A nanobody against a DUF465 protein

The starting design was a nanobody set against a largely helical surface of a DUF465 domain-containing protein from Alphaproteobacteria. All structures and binding outcomes here were computed, and none was measured in the laboratory.

Target sequence: MGFELSPEEIEAFTAELARLREEHRDLDSAIDALERMGAINQIQVQRLKKRKLYLKDRITQIEDALTPDIIA

Starting nanobody: QVQLVESGGGLVQAGGSLRLSCAASGRTSSIVAMGWFRRAPGKEREFVATILVSLGLTFYTDSVKGRFTISRDHAKNTVSLQMNSLRPEDTAVYYCAAVVRLNPDNPGDQRIYWGQGTRVTVSA

Residues are numbered sequentially along each chain, without an antibody numbering scheme. In the binder's CDR2, L52, L57 and F59 covered a mostly nonpolar patch formed by target A30, L34, Q44 and L48. Framework residues F37, F47 and Y60 met target M37, A39 and Q42, respectively, while V32 of CDR1 rested on target S29. In CDR3, V99 lay against target A33 and M37, R101 formed a salt bridge with target D26, and Q110 hydrogen-bonded to target S29, D32 and R36. This design was the first baseline, and each variant was built on the baseline of the moment and compared with it.

The first mutation, L55I, altered a CDR2 leucine that grazed target L27. Under this variant, predicted interaction with the target was essentially unaffected, and the baseline stood. The isoleucine leaned on target E23, apparently trading one minor contact for another.

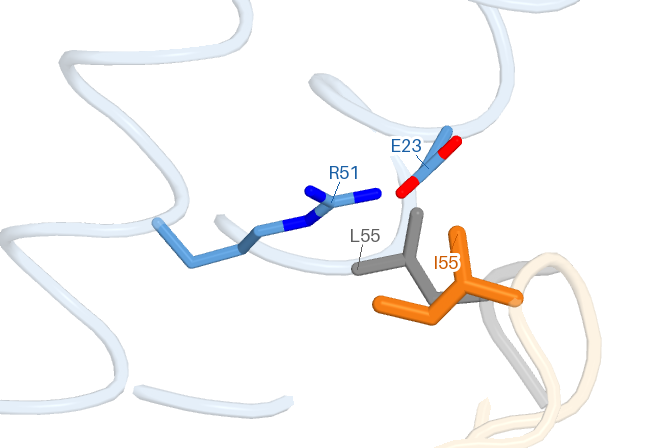
L55I near target E23 and R51, with the old binder laid onto the new pose, the old side chain gray, the new one orange and target residues blue. The close-ups each come from a single predicted structure, whose polar contacts are dashed; only those that persist from model to model count as bonds in the text.

G35D+L52H changed a CDR1 glycine at the fringe of target M37 and the leucine covering target A30 and L34. Per the model, the pair probably impaired recognition, and it was dropped. No reliable pose emerged. Polar groups may have been unwelcome beside this nonpolar surface, though the two effects could not be separated.

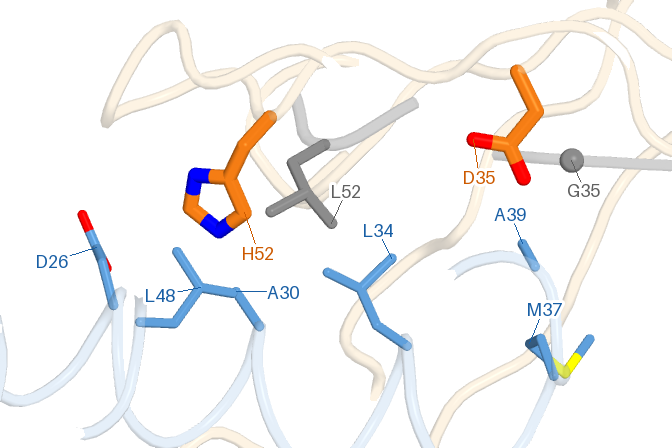
G35D+L52H with target D26, A30, L34, M37, A39 and L48.

T50V replaced a hydroxyl with a methyl group in CDR2, where threonine brushed target L34 and M37. Applied to the baseline, it was predicted to be binding-neutral and was not kept. Valine settled against target L34 and binder Q110 reached target A33, without evident benefit.

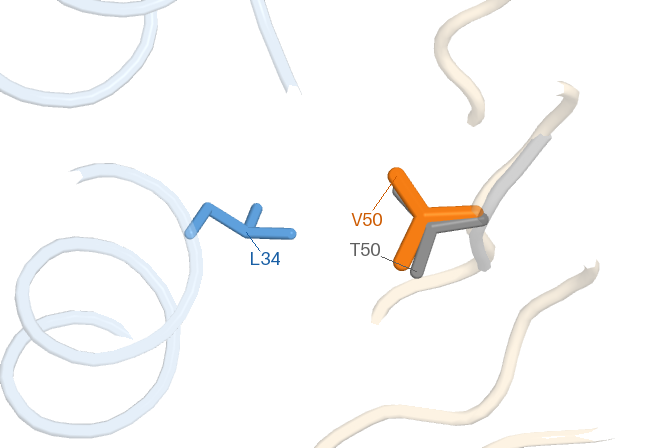
T50V beside target L34, with the old binder laid onto the new pose.

A33Y+F59Y enlarged a CDR1 alanine that skimmed the target's own A33 and added a hydroxyl to the ring lying on target L34, Q44 and L48. The computed result was a regression from the baseline, which was retained. The pose was uncertain, leaving crowding at binder position 33 and burial of the new hydroxyl as possible causes.

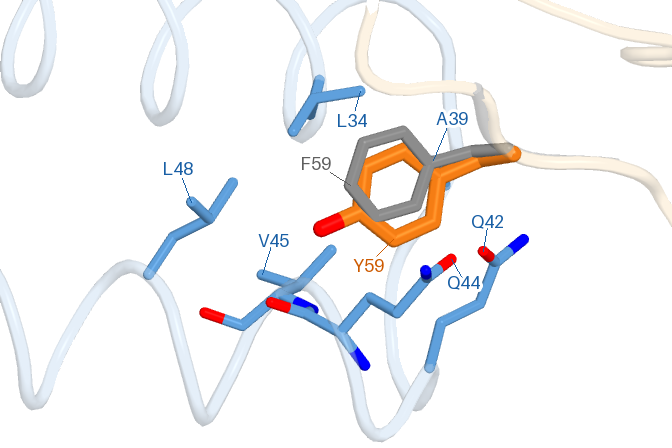
F59Y laid onto the earlier pose, among target L34, A39, Q42, Q44, V45 and L48.

S54N+F59H altered a CDR2 serine in marginal contact with target D26 and made the same ring at position 59 smaller and more polar. Under this variant, interaction was predicted to be disfavored, and neither mutation was kept. The binder could not be placed with confidence. Histidine may have covered target L34 less well, but it was not tested alone.

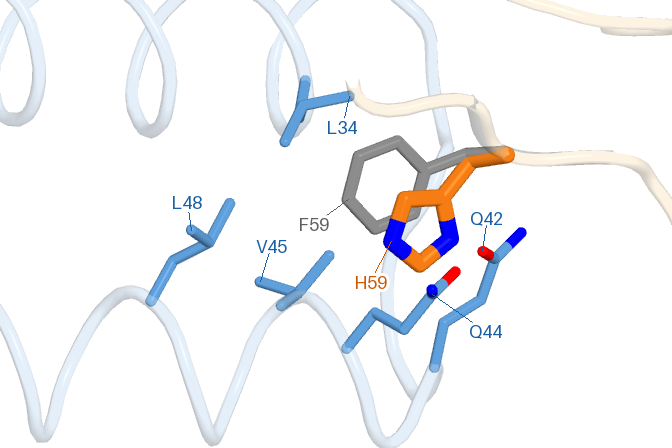
F59H laid onto the earlier pose, among target L34, Q42, Q44, V45 and L48.

I112E put an acid in place of the CDR3 isoleucine resting on target R36. Per the model, it probably left recognition intact, and the baseline stayed. Glutamate lay against target M37 and formed no salt bridge with R36, so the opposite charges seemed to go unused.

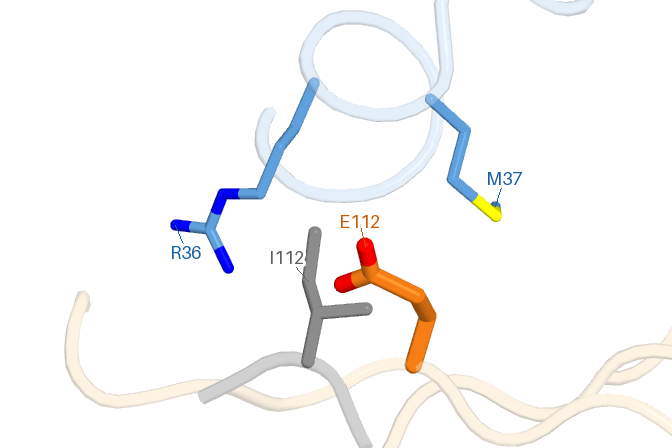
I112E beside target R36 and M37.

L52I moved the branch point of the side chain spanning target A30 and L34. It was neutral for predicted binding and was not adopted. Isoleucine held only A30, while binder Q110 lost contacts with target S29 and gained one with target A33. A nonpolar residue of equal size appeared tolerable.

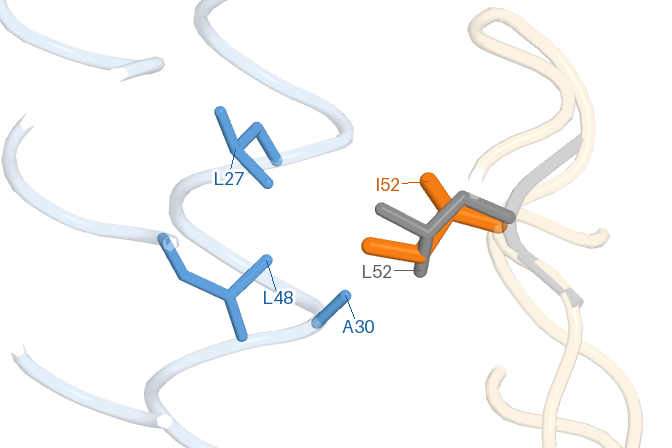
L52I near target L27, A30 and L48, with the old binder laid onto the new pose.

L52W placed an indole ring at that same site over target A30 and L34. The prediction fell below the baseline, so leucine remained. No dependable pose was found; tryptophan was plausibly too large for a space that accepted leucine or isoleucine.

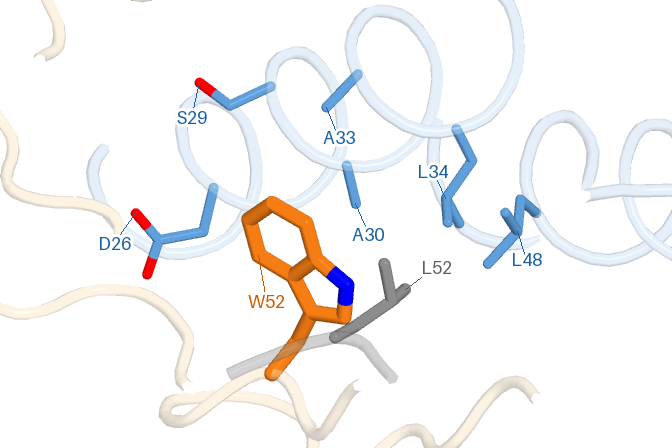
L52W with target D26, S29, A30, A33, L34 and L48.

L57I reshaped the CDR2 leucine that leaned on target L48. Under this variant, modelled interaction was about the same, and the baseline was unchanged. Contact with L48 became faint, and binder Q110 gained a hydrogen bond to the backbone of target A33. Close contact from position 57 therefore seemed dispensable.

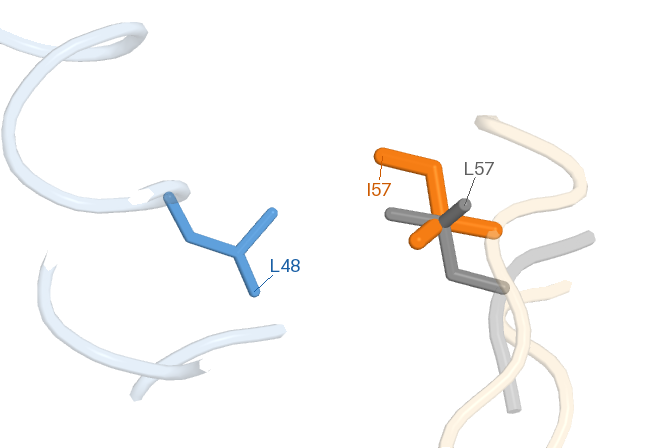
L57I beside target L48.

I112R gave a long, positively charged side chain to the position where isoleucine met target R36. Per the model, it probably enhanced recognition greatly, and it became the baseline. Arginine hydrogen-bonded to the backbone of target R36 and lay along both R36 and M37. Binder V32 gained target A33, binder A97 gained target M37, and binder F59 exchanged target L48 for A39. Since glutamate had made no difference, the benefit likely came from arginine's reach and its ability to donate a hydrogen bond, despite the like charge of R36.

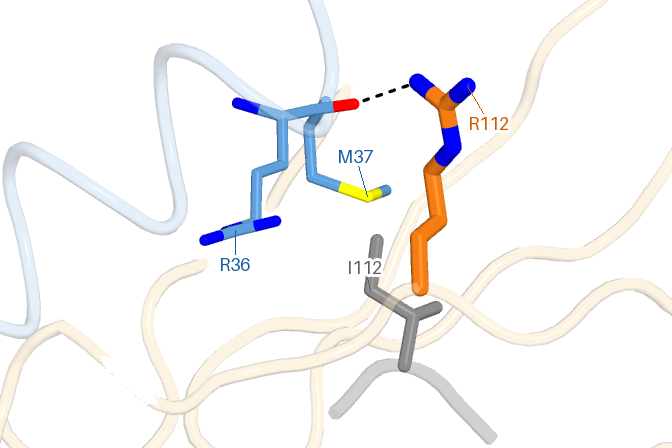
I112R beside target R36 and M37.

Q110E turned an amide into a carboxylate at the CDR3 position bonded to target S29, D32 and R36. Applied to the new baseline, it strongly disfavored predicted binding and was rejected. Glutamate kept a hydrogen bond to target S29 and found the backbone of target A33, but lost the bonds to D32, R36 and the S29 backbone. Its charge now sat close to target D32, suggesting that repulsion had replaced a useful hydrogen bond.

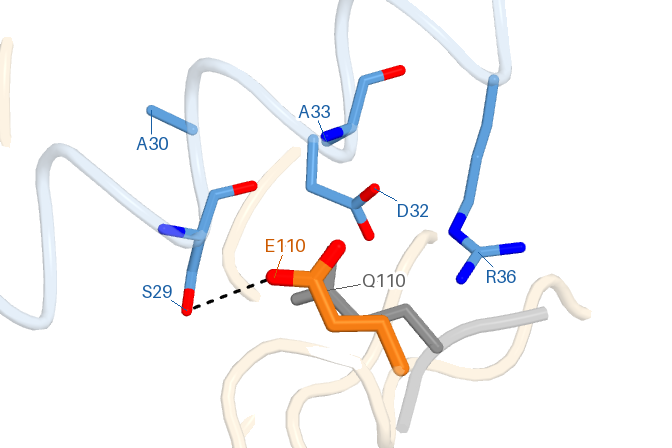
Q110E among target S29, A30, D32, A33 and R36.

A33W+F59V enlarged the alanine that lightly touched target A33 and M37, and removed the ring covering target L34, A39, Q44 and V45. The computed result was a large regression, and the pair was discarded. Without a trustworthy pose, crowding at one site and lost coverage at the other remained conjectures.

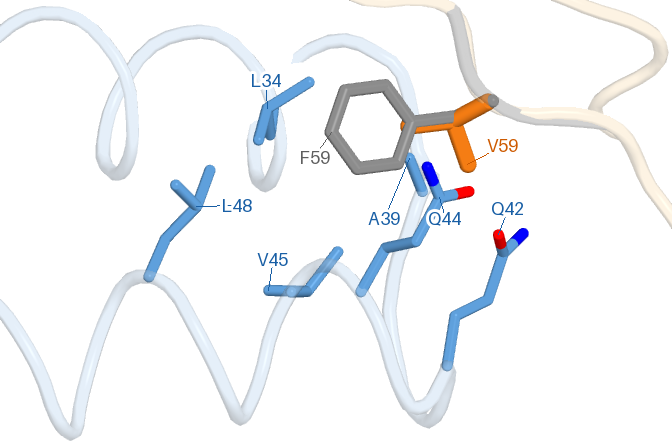
F59V laid onto the earlier pose, among target L34, A39, Q42, Q44, V45 and L48.

S54K replaced a CDR2 serine that by then had no consistent target contact. Under this variant, interaction was predicted to be favored, and K54 joined R112 in the baseline. Lysine lay against target D26 and formed a salt bridge with it, while binder R101 gained a hydrogen bond to target S29. The long cationic side chain probably engaged an acid that serine could scarcely reach.

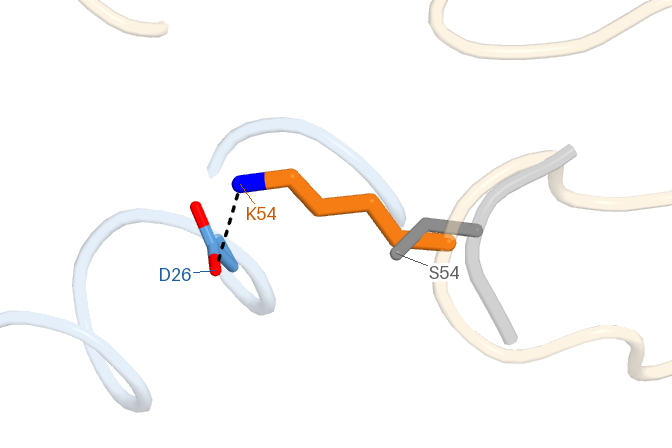
S54K beside target D26.

L55Y+G108T changed the leucine grazing target L27 and A30, along with a CDR3 glycine whose backbone bonded to target R36. Per the model, the pair probably enhanced recognition, and both mutations were carried forward. Tyrosine rested on target A30 and hydrogen-bonded to the backbone of L27. Threonine preserved the R36 bond and added contact with target D32, and binder R101 regained its salt bridge to target D26. Either mutation, or both, could have supplied the gain.

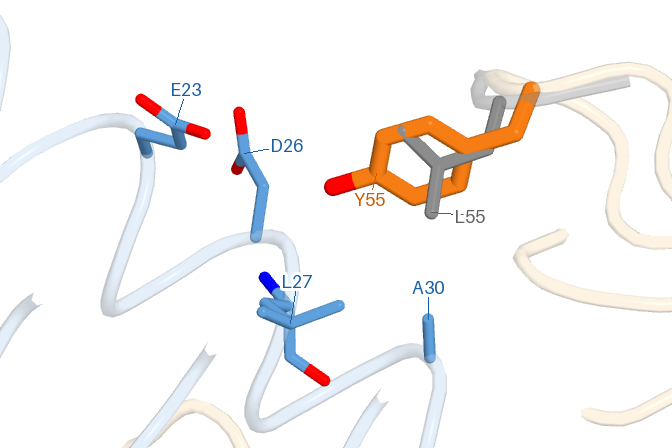
L55Y among target E23, D26, L27 and A30.

L52G+T108H removed the side chain over target A30 and L34 and replaced the threonine touching target D32 and R36. Applied to the baseline, it disfavored predicted binding and was set aside. Histidine kept those partners and added a hydrogen bond to target D28, whereas glycine hardly reached L34. Lost nonpolar contact was a plausible cause, though histidine could also have contributed.

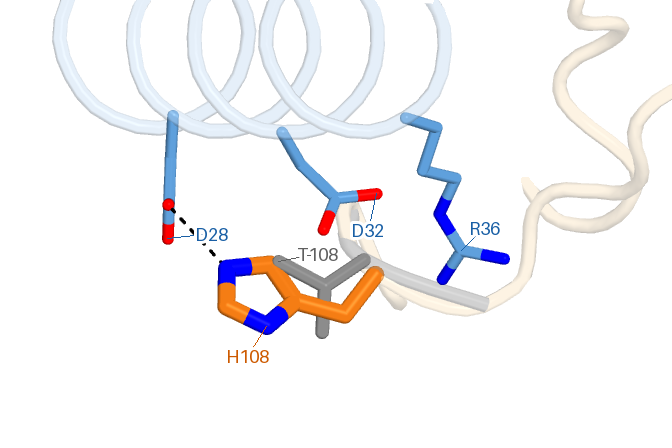
T108H beside target D28, D32 and R36.

L52Q offered target A30 and L34 a polar side chain of roughly the size of the leucine that covered them. The prediction was a step down from the baseline, and leucine was retained. Glutamine still touched both residues, but binder R101 lost its salt bridge to target D26 and binder V32 left target S29. Filling the space was apparently insufficient without nonpolar character.

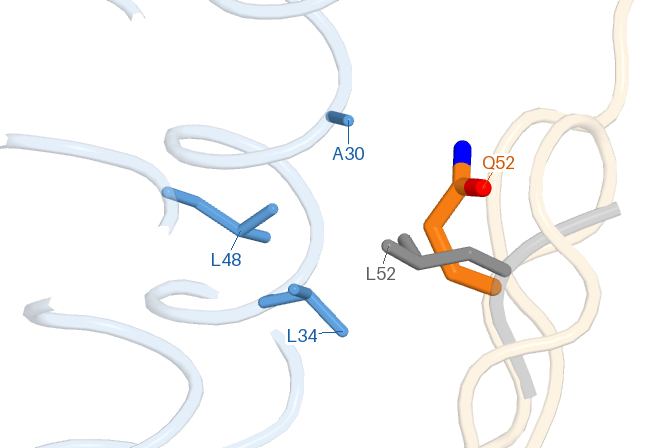
L52Q with target A30, L34 and L48.

K54N+A97M replaced the lysine paired with target D26 and lengthened the CDR3 alanine against target M37. Under this variant, modelled interaction was strongly disfavored, and the baseline held. Asparagine only brushed D26, and methionine still met M37, while binder F47 and F59 shifted their contacts around target G38 and A39. The missing salt bridge and the added bulk may both have mattered.

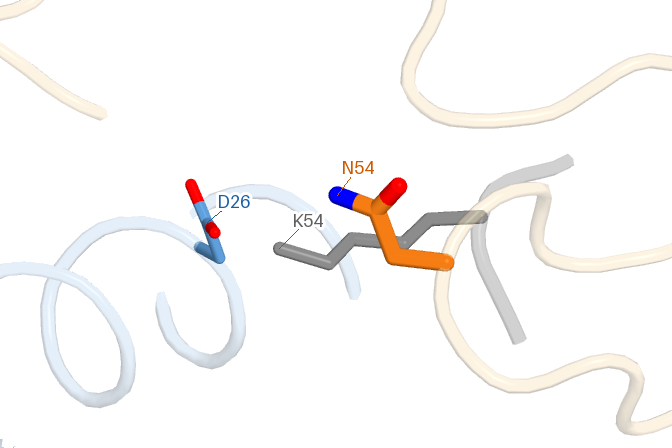
K54N beside target D26.

A33L, on its own, enlarged the binder alanine at the edge of target A33 and M37. Per the model, it probably impaired recognition, and it was not kept. Leucine reached target L34, but binder V32 moved from target A33 to A30, and binder F47 from target G38 and A39 to M37 and I40. Extra bulk seemed to displace neighboring contacts, consistent with the paired variants carrying tyrosine or tryptophan here.

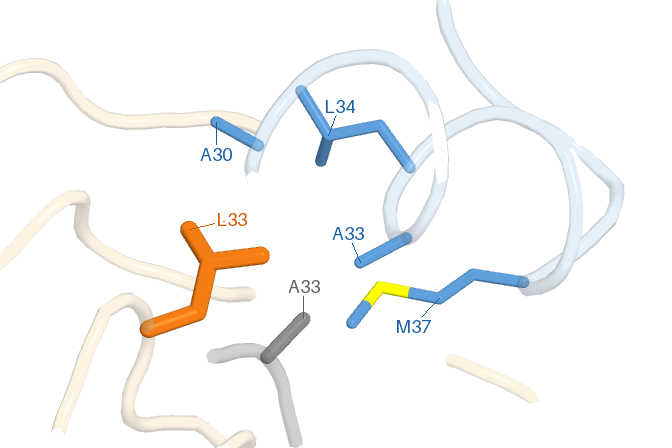
Binder A33L among target A30, A33, L34 and M37.

The best design of the series carried S54K+L55Y+G108T+I112R. It ranked far above the start in predicted binding, and its interface was modelled with moderate confidence.

Final nanobody: QVQLVESGGGLVQAGGSLRLSCAASGRTSSIVAMGWFRRAPGKEREFVATILVKYGLTFYTDSVKGRFTISRDHAKNTVSLQMNSLRPEDTAVYYCAAVVRLNPDNPTDQRRYWGQGTRVTVSA

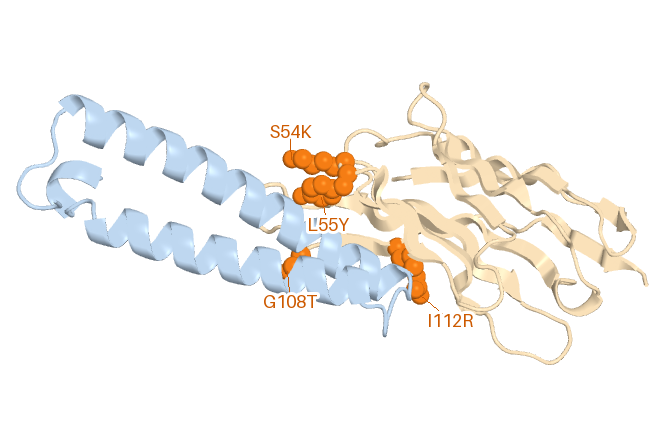
The whole final complex, with the target pale blue, the binder pale orange and side chains that differ from the start as orange spheres.

The predictions favored a binder that covered the target's nonpolar A30, A33, L34, M37 and A39 with nonpolar side chains, here V32, F37, F47, L52, F59 and V99. Binder position 52 did best with leucine or isoleucine, and position 33 with a small alanine. Phenylalanine remained the safest choice at 59, although its replacements were tested only in pairs. Conservative changes at 50, 55 and 57 made little difference.

Around that center, the predictions favored specific polar partners: arginine at binder position 112 for the backbone of target R36, lysine at 54 alongside R101 for target D26, and a neutral glutamine at 110 for target S29 and D32. Tyrosine at 55 and threonine at 108 were favored as a pair. The changes to avoid were an acid at 110 facing target D32, a polar or oversized residue at binder position 52, and added bulk at binder position 33.